# Editing a nanobody against the NrdR ATP-cone domain

The target is the ATP-cone domain of the transcriptional repressor NrdR from Synechococcus sp.

Target sequence: ITVVKRSGTRETFSRSKLLTGLVRACEKTGLETNRLELLVEEIELQLQQRNQKEITSQQLGDLVLEELGDLSEVAYVRFASVYGKFSGISD

Starting nanobody, numbered sequentially along the chain: QVQLVESGGGLVQVGGSLRLSCVVSGSVSNINIVGWYRQAPGKRREMVADIFGDGSISYAGSVKGRFTISRDNAKKTSYLQMNNVKPEDTGVYYCRLFVRRRYWGQGTQVTVSS

This is the structural model for those sequences.
Amino acid sequence: ITVVKRSGTRETFSRSKLLTGLVRACEKTGLETNRLELLVEEIELQLQQRNQKEITSQQLGDLVLEELGDLSEVAYVRFASVYGKFSGISD
Amino acid sequence: QVQLVESGGGLVQVGGSLRLSCVVSGSVSNINIVGWYRQAPGKRREMVADIFGDGSISYAGSVKGRFTISRDNAKKTSYLQMNNVKPEDTGVYYCRLFVRRRYWGQGTQVTVSS
């Protein structure tokens, strides 16, 4: 699946880039990497259900924030501050 | 306080149509996602349709072409128009709202009979 950034630039979705961004955003939040791996898996399942070739970075960010909101308010706030830059790139 | 109230569920025959409604009460701004999920007995809750904050719409592959999601901002209501329903569409349909946190309605049962 392709991530379309705000600039219009296209980039292939990367599970590892998403996980790396989550680990960075969730430092010192008490969330373990295992929890973040499950979150990434849930995101992958949702993308598969949609049966679409492209997703915008904003849409992807909103889906991730929705899942983080159930786990940790601190992690949510940290990720929300940068989710636009996360658009499939490890920023 | 945000509350979601679904209506419109019930019994519908295969090939028929049904329209679900979800009224949002309370003070809300900057909605990130409004949408519908469903859950059949023994299965995981699955995405059906979403409207994102920028107005873009996404459907599950299983309902694309048959279901239509829409919303009326003045009435604070979202709709799911279900056409050409199939037995596999049977389940409890939940409306969902994401604004800083995720909110769920109580669900409305849809039963498709042959």

All structures and binding effects described here come from computation, not from measurement.

## Mutant 1: Asp50 to Glu

The binder's Asp50, in CDR2, forms a salt bridge with the target's Arg50. Changing it to Glu is predicted to weaken binding greatly, and the starting design remains the current lead.

The mutant has no reliable docked position. Glu keeps the negative charge but adds a methylene group, so this site probably depends on the reach of the side chain as well as its charge.

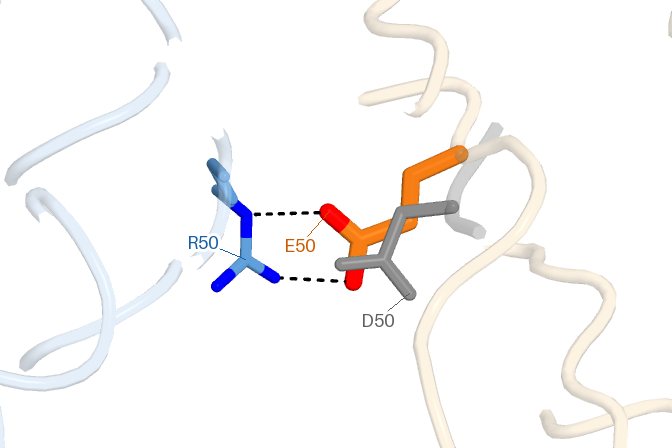
Asp50 to Glu beside the target's Arg50, with the old side chain in gray, the new one in orange and target residues in blue. Each close-up shows one of several predicted models, with close polar atoms joined by dashes; a bond that most other predictions lack is treated as absent in the text.

## Mutant 2: Asn32 to Asp, Arg96 to Leu and Arg100 to Gly

In the binder's CDR1, Asn32 hydrogen-bonds to the target's Asp62. In CDR3, Arg96 forms a salt bridge with the target's Glu66 while lying near the like-charged Arg50, and Arg100 only grazes the target's Tyr76. Together, the edits are predicted to be strongly deleterious and are discarded.

No convincing complex emerges. Asp32 would face another acid and Leu96 cannot pair with Glu66, so the mutant may suit this acidic surface poorly. No single edit can be assigned the blame.

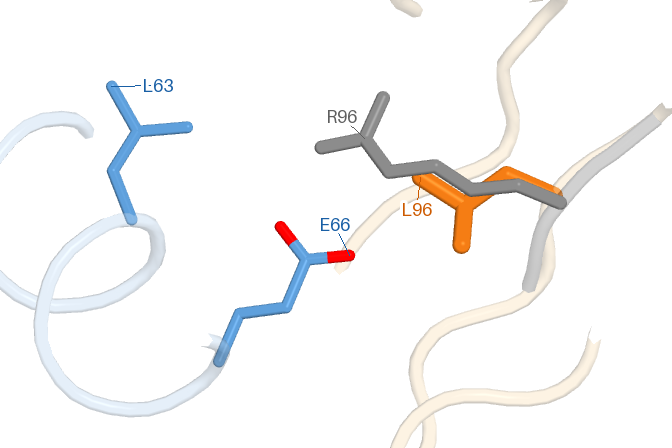
Arg96 to Leu, superimposed on the earlier design's pose, with the target's Leu63 and Glu66.

## Mutant 3: Phe98 to Gly

The binder's Phe98, in CDR3, rests against the target's Leu65, Glu66 and Tyr76. Replacing it with Gly is predicted to be about neutral, and the current lead keeps Phe.

Gly98 hardly reaches Glu66, but other contacts appear. The binder's Asn32 hydrogen-bonds to Tyr76, its Gly53 backbone hydrogen-bonds to Asp62, and its Ser58 leans on Arg50. These may make up for the missing ring.

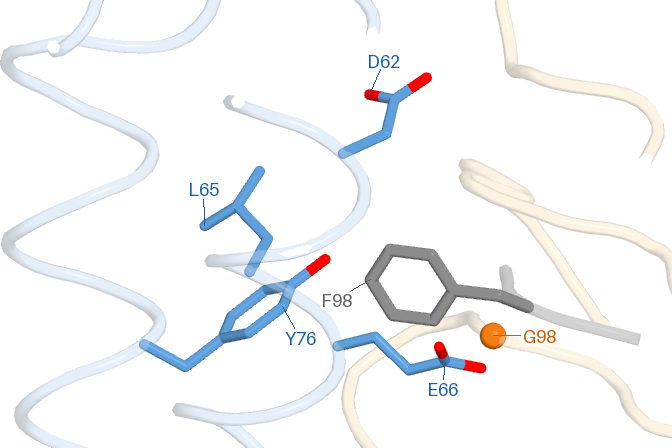
Phe98 to Gly, with the target's Asp62, Leu65, Glu66 and Tyr76.

## Mutant 4: Phe98 to Ile

The same binder residue, lying against the target's Leu65, Glu66 and Tyr76, now becomes Ile. The modelled interaction gets much weaker, so Phe stays.

The nanobody cannot be placed with confidence. Since Gly is tolerated, loss of the ring alone is an unlikely explanation. Ile branches close to the backbone and may crowd a site that accepts either a flat ring or no side chain.

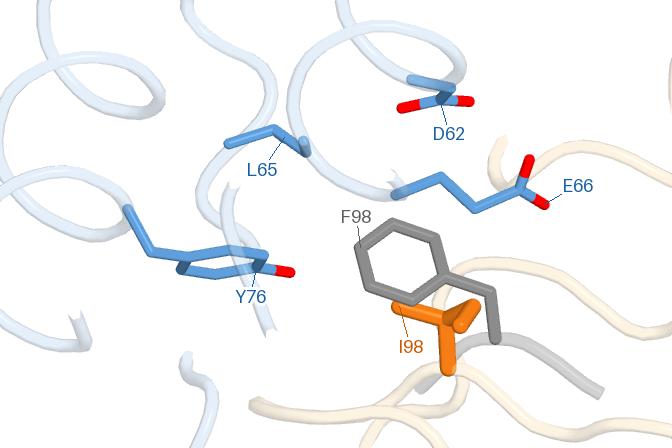
Phe98 to Ile, with the target's Asp62, Leu65, Glu66 and Tyr76.

## Mutant 5: Val99 to Ser

The binder's Val99, in CDR3, has no persistent contact with the target. Ser here is predicted to strengthen binding, and this mutant becomes the current lead.

Ser99 makes no lasting contact either, but neighbouring Phe98 now also presses against the target's Asp62. The benefit is probably indirect, with a smaller, unbranched residue letting the loop settle differently.

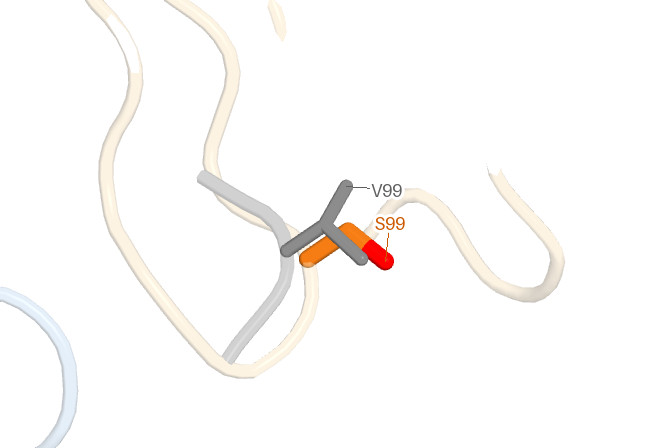
Val99 to Ser, with no target residue near enough to be drawn.

## Mutant 6: Asn32 to Lys

The binder's Asn32 lies against the target's Asp62 and hydrogen-bonds to it. With Lys in its place, the modelled interaction gets stronger. The edit joins Ser99 in the current lead.

Lys32 still touches Asp62, but forms neither a hydrogen bond nor a salt bridge with it, so the contacts alone do not explain the gain. A positive charge may be broadly favorable near the target helix carrying Asp62, Glu66, Glu67 and Asp70.

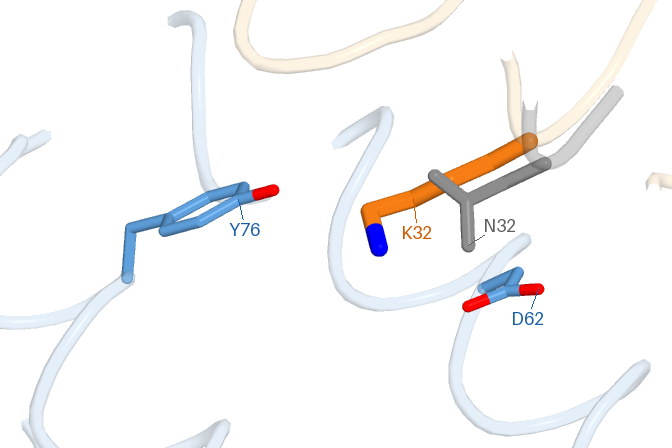
Asn32 to Lys, with the target's Asp62 and Tyr76.

## Mutant 7: Ser56 to Tyr, Arg96 to His and Phe98 to His

The binder's Ser56, in CDR2, hydrogen-bonds to the target's Gln59. Arg96 lies against the target's Glu66 in a salt bridge, still close to Arg50, while Phe98 covers Leu65, Glu66 and Tyr76. The combination is predicted to be beneficial, and all three edits pass into the current lead.

Tyr56 lays its ring against the target's Gln52 and Gln59. His96 hydrogen-bonds to Glu66 and, being mostly uncharged, may ease repulsion from Arg50. His98 nestles against Asp62, Leu65, Glu66 and Tyr76, adding hydrogen bonds to Tyr76 and the Asp62 backbone. A flat, polar ring plausibly suits this mixed surface, but the credit belongs to the edits as a group.

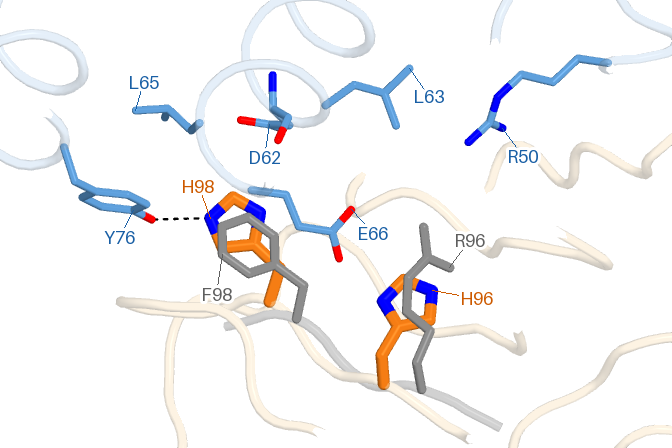
Phe98 to His and Arg96 to His, with the target's Arg50, Asp62, Leu63, Leu65, Glu66 and Tyr76.

## Mutant 8: Ser58 to Asp

The binder's Ser58, in CDR2, hydrogen-bonds to the target's Arg50 and Gln52. Substituting Asp is predicted to weaken binding, and Ser is retained.

Asp58 touches both residues, forming a salt bridge with Arg50 and a hydrogen bond to the Gln52 backbone. Meanwhile, the binder's Tyr56 loses its contact with Gln59. The new charge may add little because the binder's Asp50 already pairs with Arg50, while the larger side chain may shift the loop.

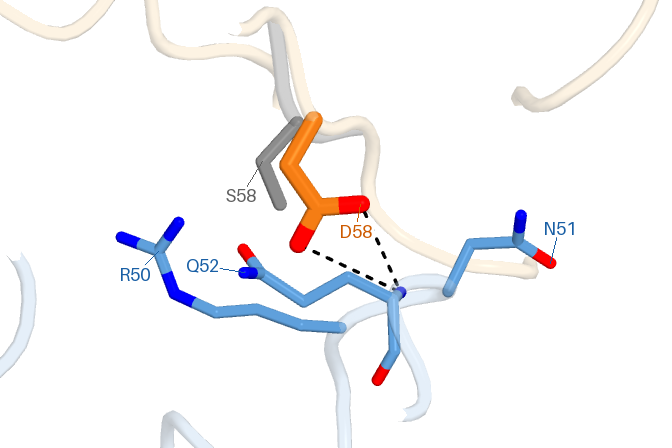
Ser58 to Asp, with the target's Arg50, Asn51 and Gln52.

## Mutant 9: Asp50 to Tyr

The binder's Asp50, still in its salt bridge with the target's Arg50, becomes Tyr. The modelled interaction gets far weaker, leaving the current lead unchanged.

No dependable binding arrangement is found. Tyr removes the charge and adds considerable bulk. Taken with the Glu result, this suggests that the position has room only for a short side chain, preferably an acidic one.

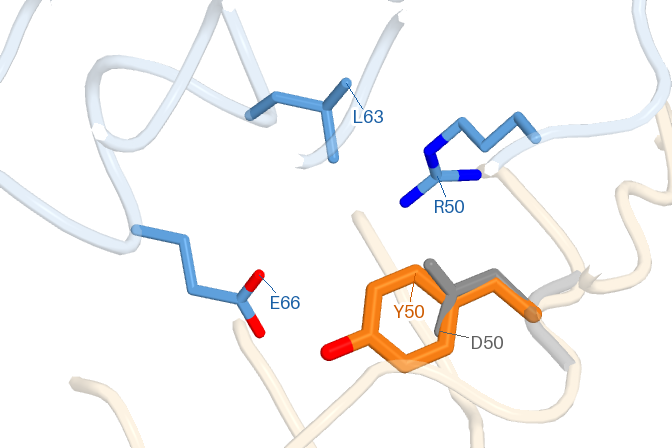
Asp50 to Tyr, overlaid on the earlier design's pose, with the target's Arg50, Leu63 and Glu66.

## Mutant 10: Ile33 to Ala, Tyr59 to Ile and His98 to Ser

The binder's Ile33, in CDR1, sits against the target's Asp62 and Leu63. Its Tyr59, in CDR2, shares a backbone-to-backbone hydrogen bond with the target's Asn51, and His98 makes the ring contacts and hydrogen bonds around Asp62 and Tyr76. This set is predicted to be highly deleterious, and none of it is kept.

The position of the nanobody becomes uncertain. Ala33 and Ser98 both remove material near Asp62, and Ile59 could disturb the backbone pairing. Their separate effects are unknown, and the earlier tolerance of Gly98 cautions against blaming Ser98 alone.

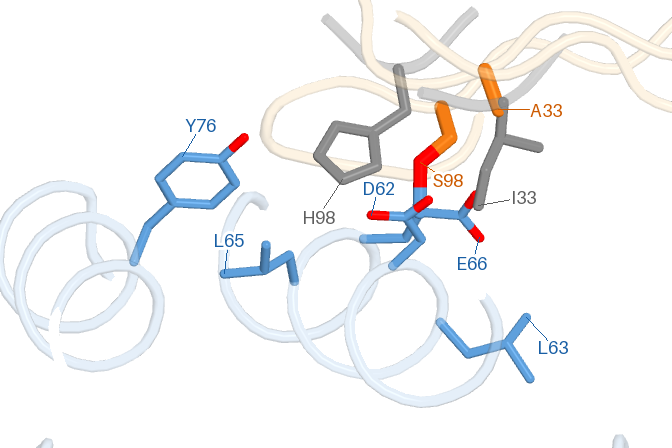
His98 to Ser and Ile33 to Ala, with the target's Asp62, Leu63, Leu65, Glu66 and Tyr76.

## Mutant 11: Phe52 to Arg

The binder's Phe52, in CDR2, packs against the target's Gln59 and Leu63. Arg at this position is predicted to weaken binding sharply, so Phe remains.

The mutant yields no credible docked structure. Arg probably covers the nonpolar Leu63 poorly, and it would bring a positive charge close to the target's Arg50.

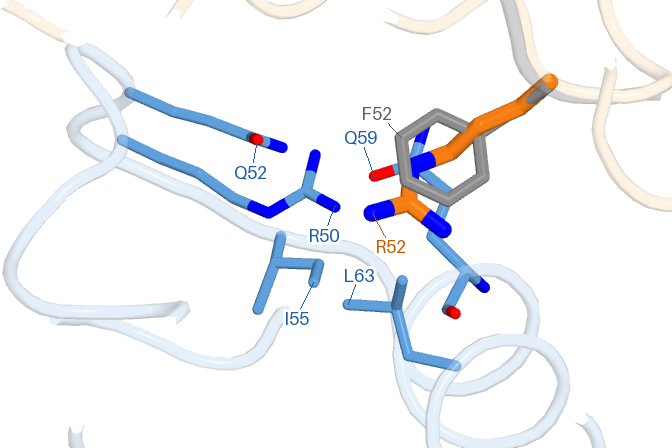
Phe52 to Arg, placed on the earlier design's pose, with the target's Arg50, Gln52, Ile55, Gln59 and Leu63.

## Mutant 12: Lys32 to Asn

This edit returns the binder's Lys32, which rests on the target's Asp62, to the original Asn. The modelled interaction gets much weaker, and the current lead keeps Lys.

Asn32 touches Asp62 without regaining its former hydrogen bond. The binder's His98 also loses both its packing against Asp62 and its hydrogen bond to that residue's backbone. Lys32 may therefore help hold CDR3 in place, besides offering a complementary charge.

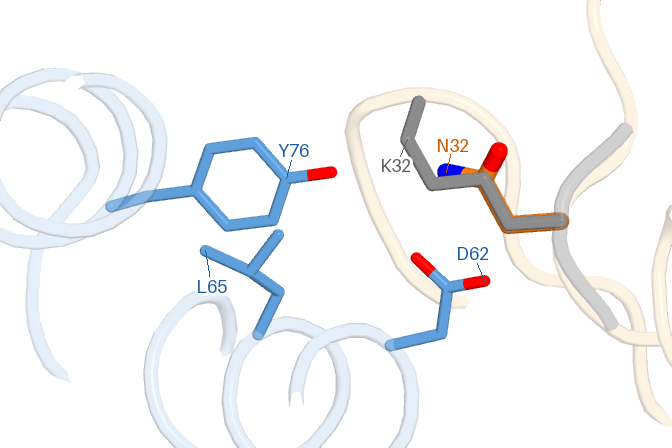
Lys32 to Asn, with the target's Asp62, Leu65 and Tyr76.

## Mutant 13: Tyr56 to Arg

The binder's Tyr56 lies across the target's Gln52 and Gln59. Exchanging it for Arg is predicted to be severely deleterious, and the edit is dropped.

No well-defined complex is obtained. Earlier leads dock with Ser here, so the absence of a ring is probably not the whole cause. A long, positively charged side chain may fit poorly against this neutral, polar patch.

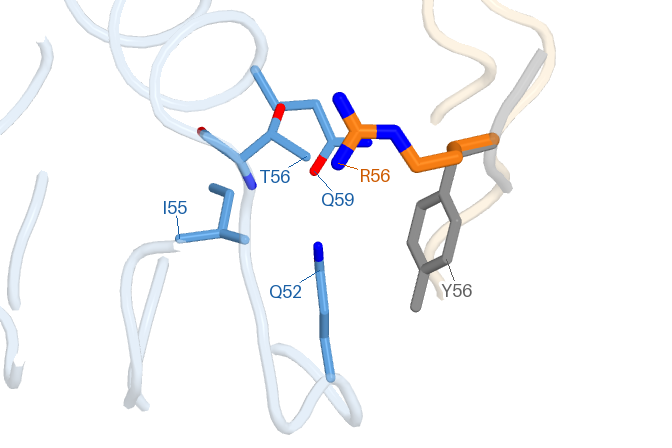
Tyr56 to Arg, superimposed on the earlier design's pose, with the target's Gln52, Ile55, Thr56 and Gln59.

## Mutant 14: Phe52 to Tyr, His98 to Phe and Ser99 to Glu

The binder's Phe52 covers the target's Gln59 and Leu63, and His98 both packs and hydrogen-bonds around Asp62 and Tyr76. In the current lead, the binder's Ser99 also makes a backbone hydrogen bond to Tyr76. Changing all three is predicted to weaken binding, so they stay as they are.

Tyr52 keeps the old packing and adds hydrogen bonds to the target's Arg50 and Gln52. Phe98 preserves the ring contacts without the hydrogen bonds, and Glu99 only brushes Tyr76. Elsewhere, the binder's His96 gains packing against Glu66, but its Ile33 leaves Leu63, its Tyr56 leaves Gln59, and its framework Tyr37 loses a hydrogen bond to Gln46. The losses seem to outweigh the gains, though they cannot be traced to one edit.

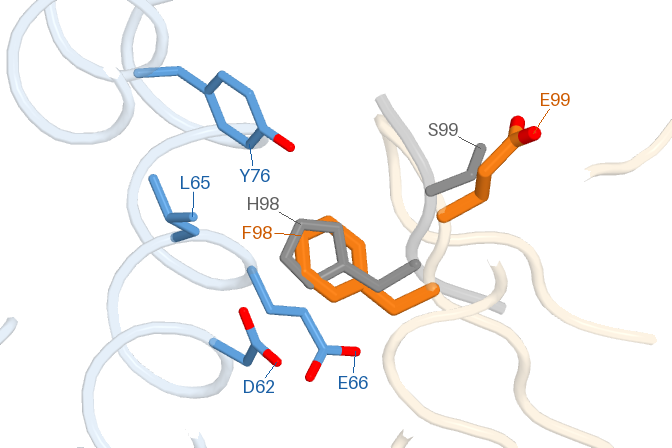
His98 to Phe and Ser99 to Glu, with the target's Asp62, Leu65, Glu66 and Tyr76.

## Mutant 15: Arg101 to Lys

The binder's Arg101, in CDR3, makes only glancing contact with the target's Tyr76. Lys is predicted to be essentially neutral, and the current lead retains Arg.

Lys101 skims Tyr76 in much the same way. At the edge of the interface, one flexible, positive side chain can apparently stand in for the other.

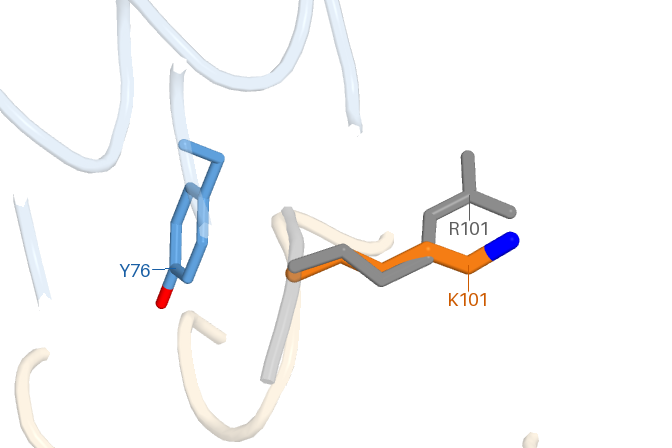
Arg101 to Lys, with the target's Tyr76.

## Mutant 16: Arg101 to Tyr

The binder's Arg101, just within reach of the target's Tyr76, now becomes Tyr. The modelled interaction gets weaker, and the edit is not adopted.

Tyr101 makes only a faint contact with the target's Glu73. The binder's Arg100 moves onto Tyr76, while His98 loses its packing against Asp62 and Tyr76, and Tyr37 loses its hydrogen bond to Gln46. Replacing a flexible, positive residue with a ring may rearrange CDR3 at the expense of more central contacts.

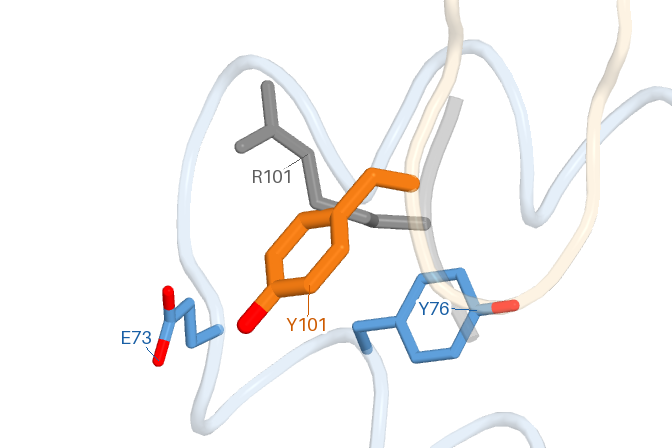
Arg101 to Tyr, with the target's Glu73 and Tyr76.

## The resulting design

The best design overall is mutant 7, which carries Asn32 to Lys, Ser56 to Tyr, Arg96 to His, Phe98 to His and Val99 to Ser. It is predicted to bind far more strongly than the starting nanobody, although confidence in its modelled interface is only moderate.

Final sequence: QVQLVESGGGLVQVGGSLRLSCVVSGSVSNIKIVGWYRQAPGKRREMVADIFGDGYISYAGSVKGRFTISRDNAKKTSYLQMNNVKPEDTGVYYCHLHSRRRYWGQGTQVTVSS

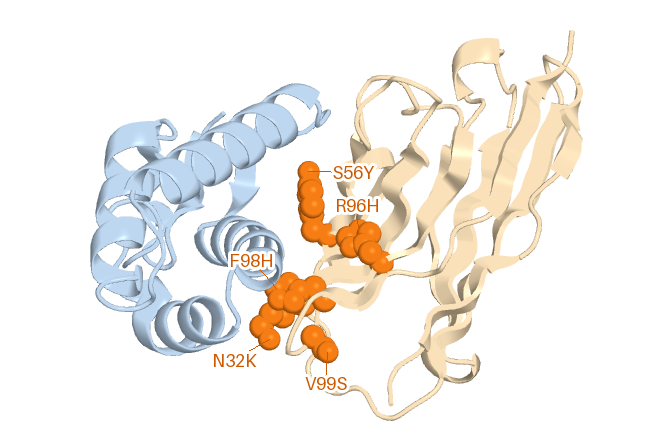
The whole final complex, with the target in pale blue, the binder in pale orange and side chains that differ from the start as orange spheres.

## What this target wants from a binder

Around the target's Arg50, the predictions favor a short acid at binder position 50 and a small hydrogen-bonding Ser at 58. Beside them, the binder's Phe52 covers the target's Gln59 and Leu63, and Tyr56 lies over Gln52 and Gln59. Backbone hydrogen bonds from the binder's Tyr59 and Gly61 to the target's Asn51 and Gln49 complete this side of the interface.

Along the target's acidic helix, the predictions favor Lys at binder position 32 and a small Ser at 99, with the nonpolar Ile33 retained against Asp62 and Leu63. Polar His rings at 96 and 98 serve Glu66, Asp62 and Tyr76, although they are supported only as a group with Tyr56. The binder's Arg102, never edited, forms salt bridges with Glu66, Glu67 and Asp70, and position 101 accepts Arg or Lys.

The binder edits that the predictions disfavor are larger residues at 50, Arg at 52 or 56, Asp at 58, Ile at 98, Tyr at 101 and a return to Asn at 32. An added salt bridge or hydrogen bond is no guarantee of stronger predicted binding, particularly when neighbouring contacts are lost with it.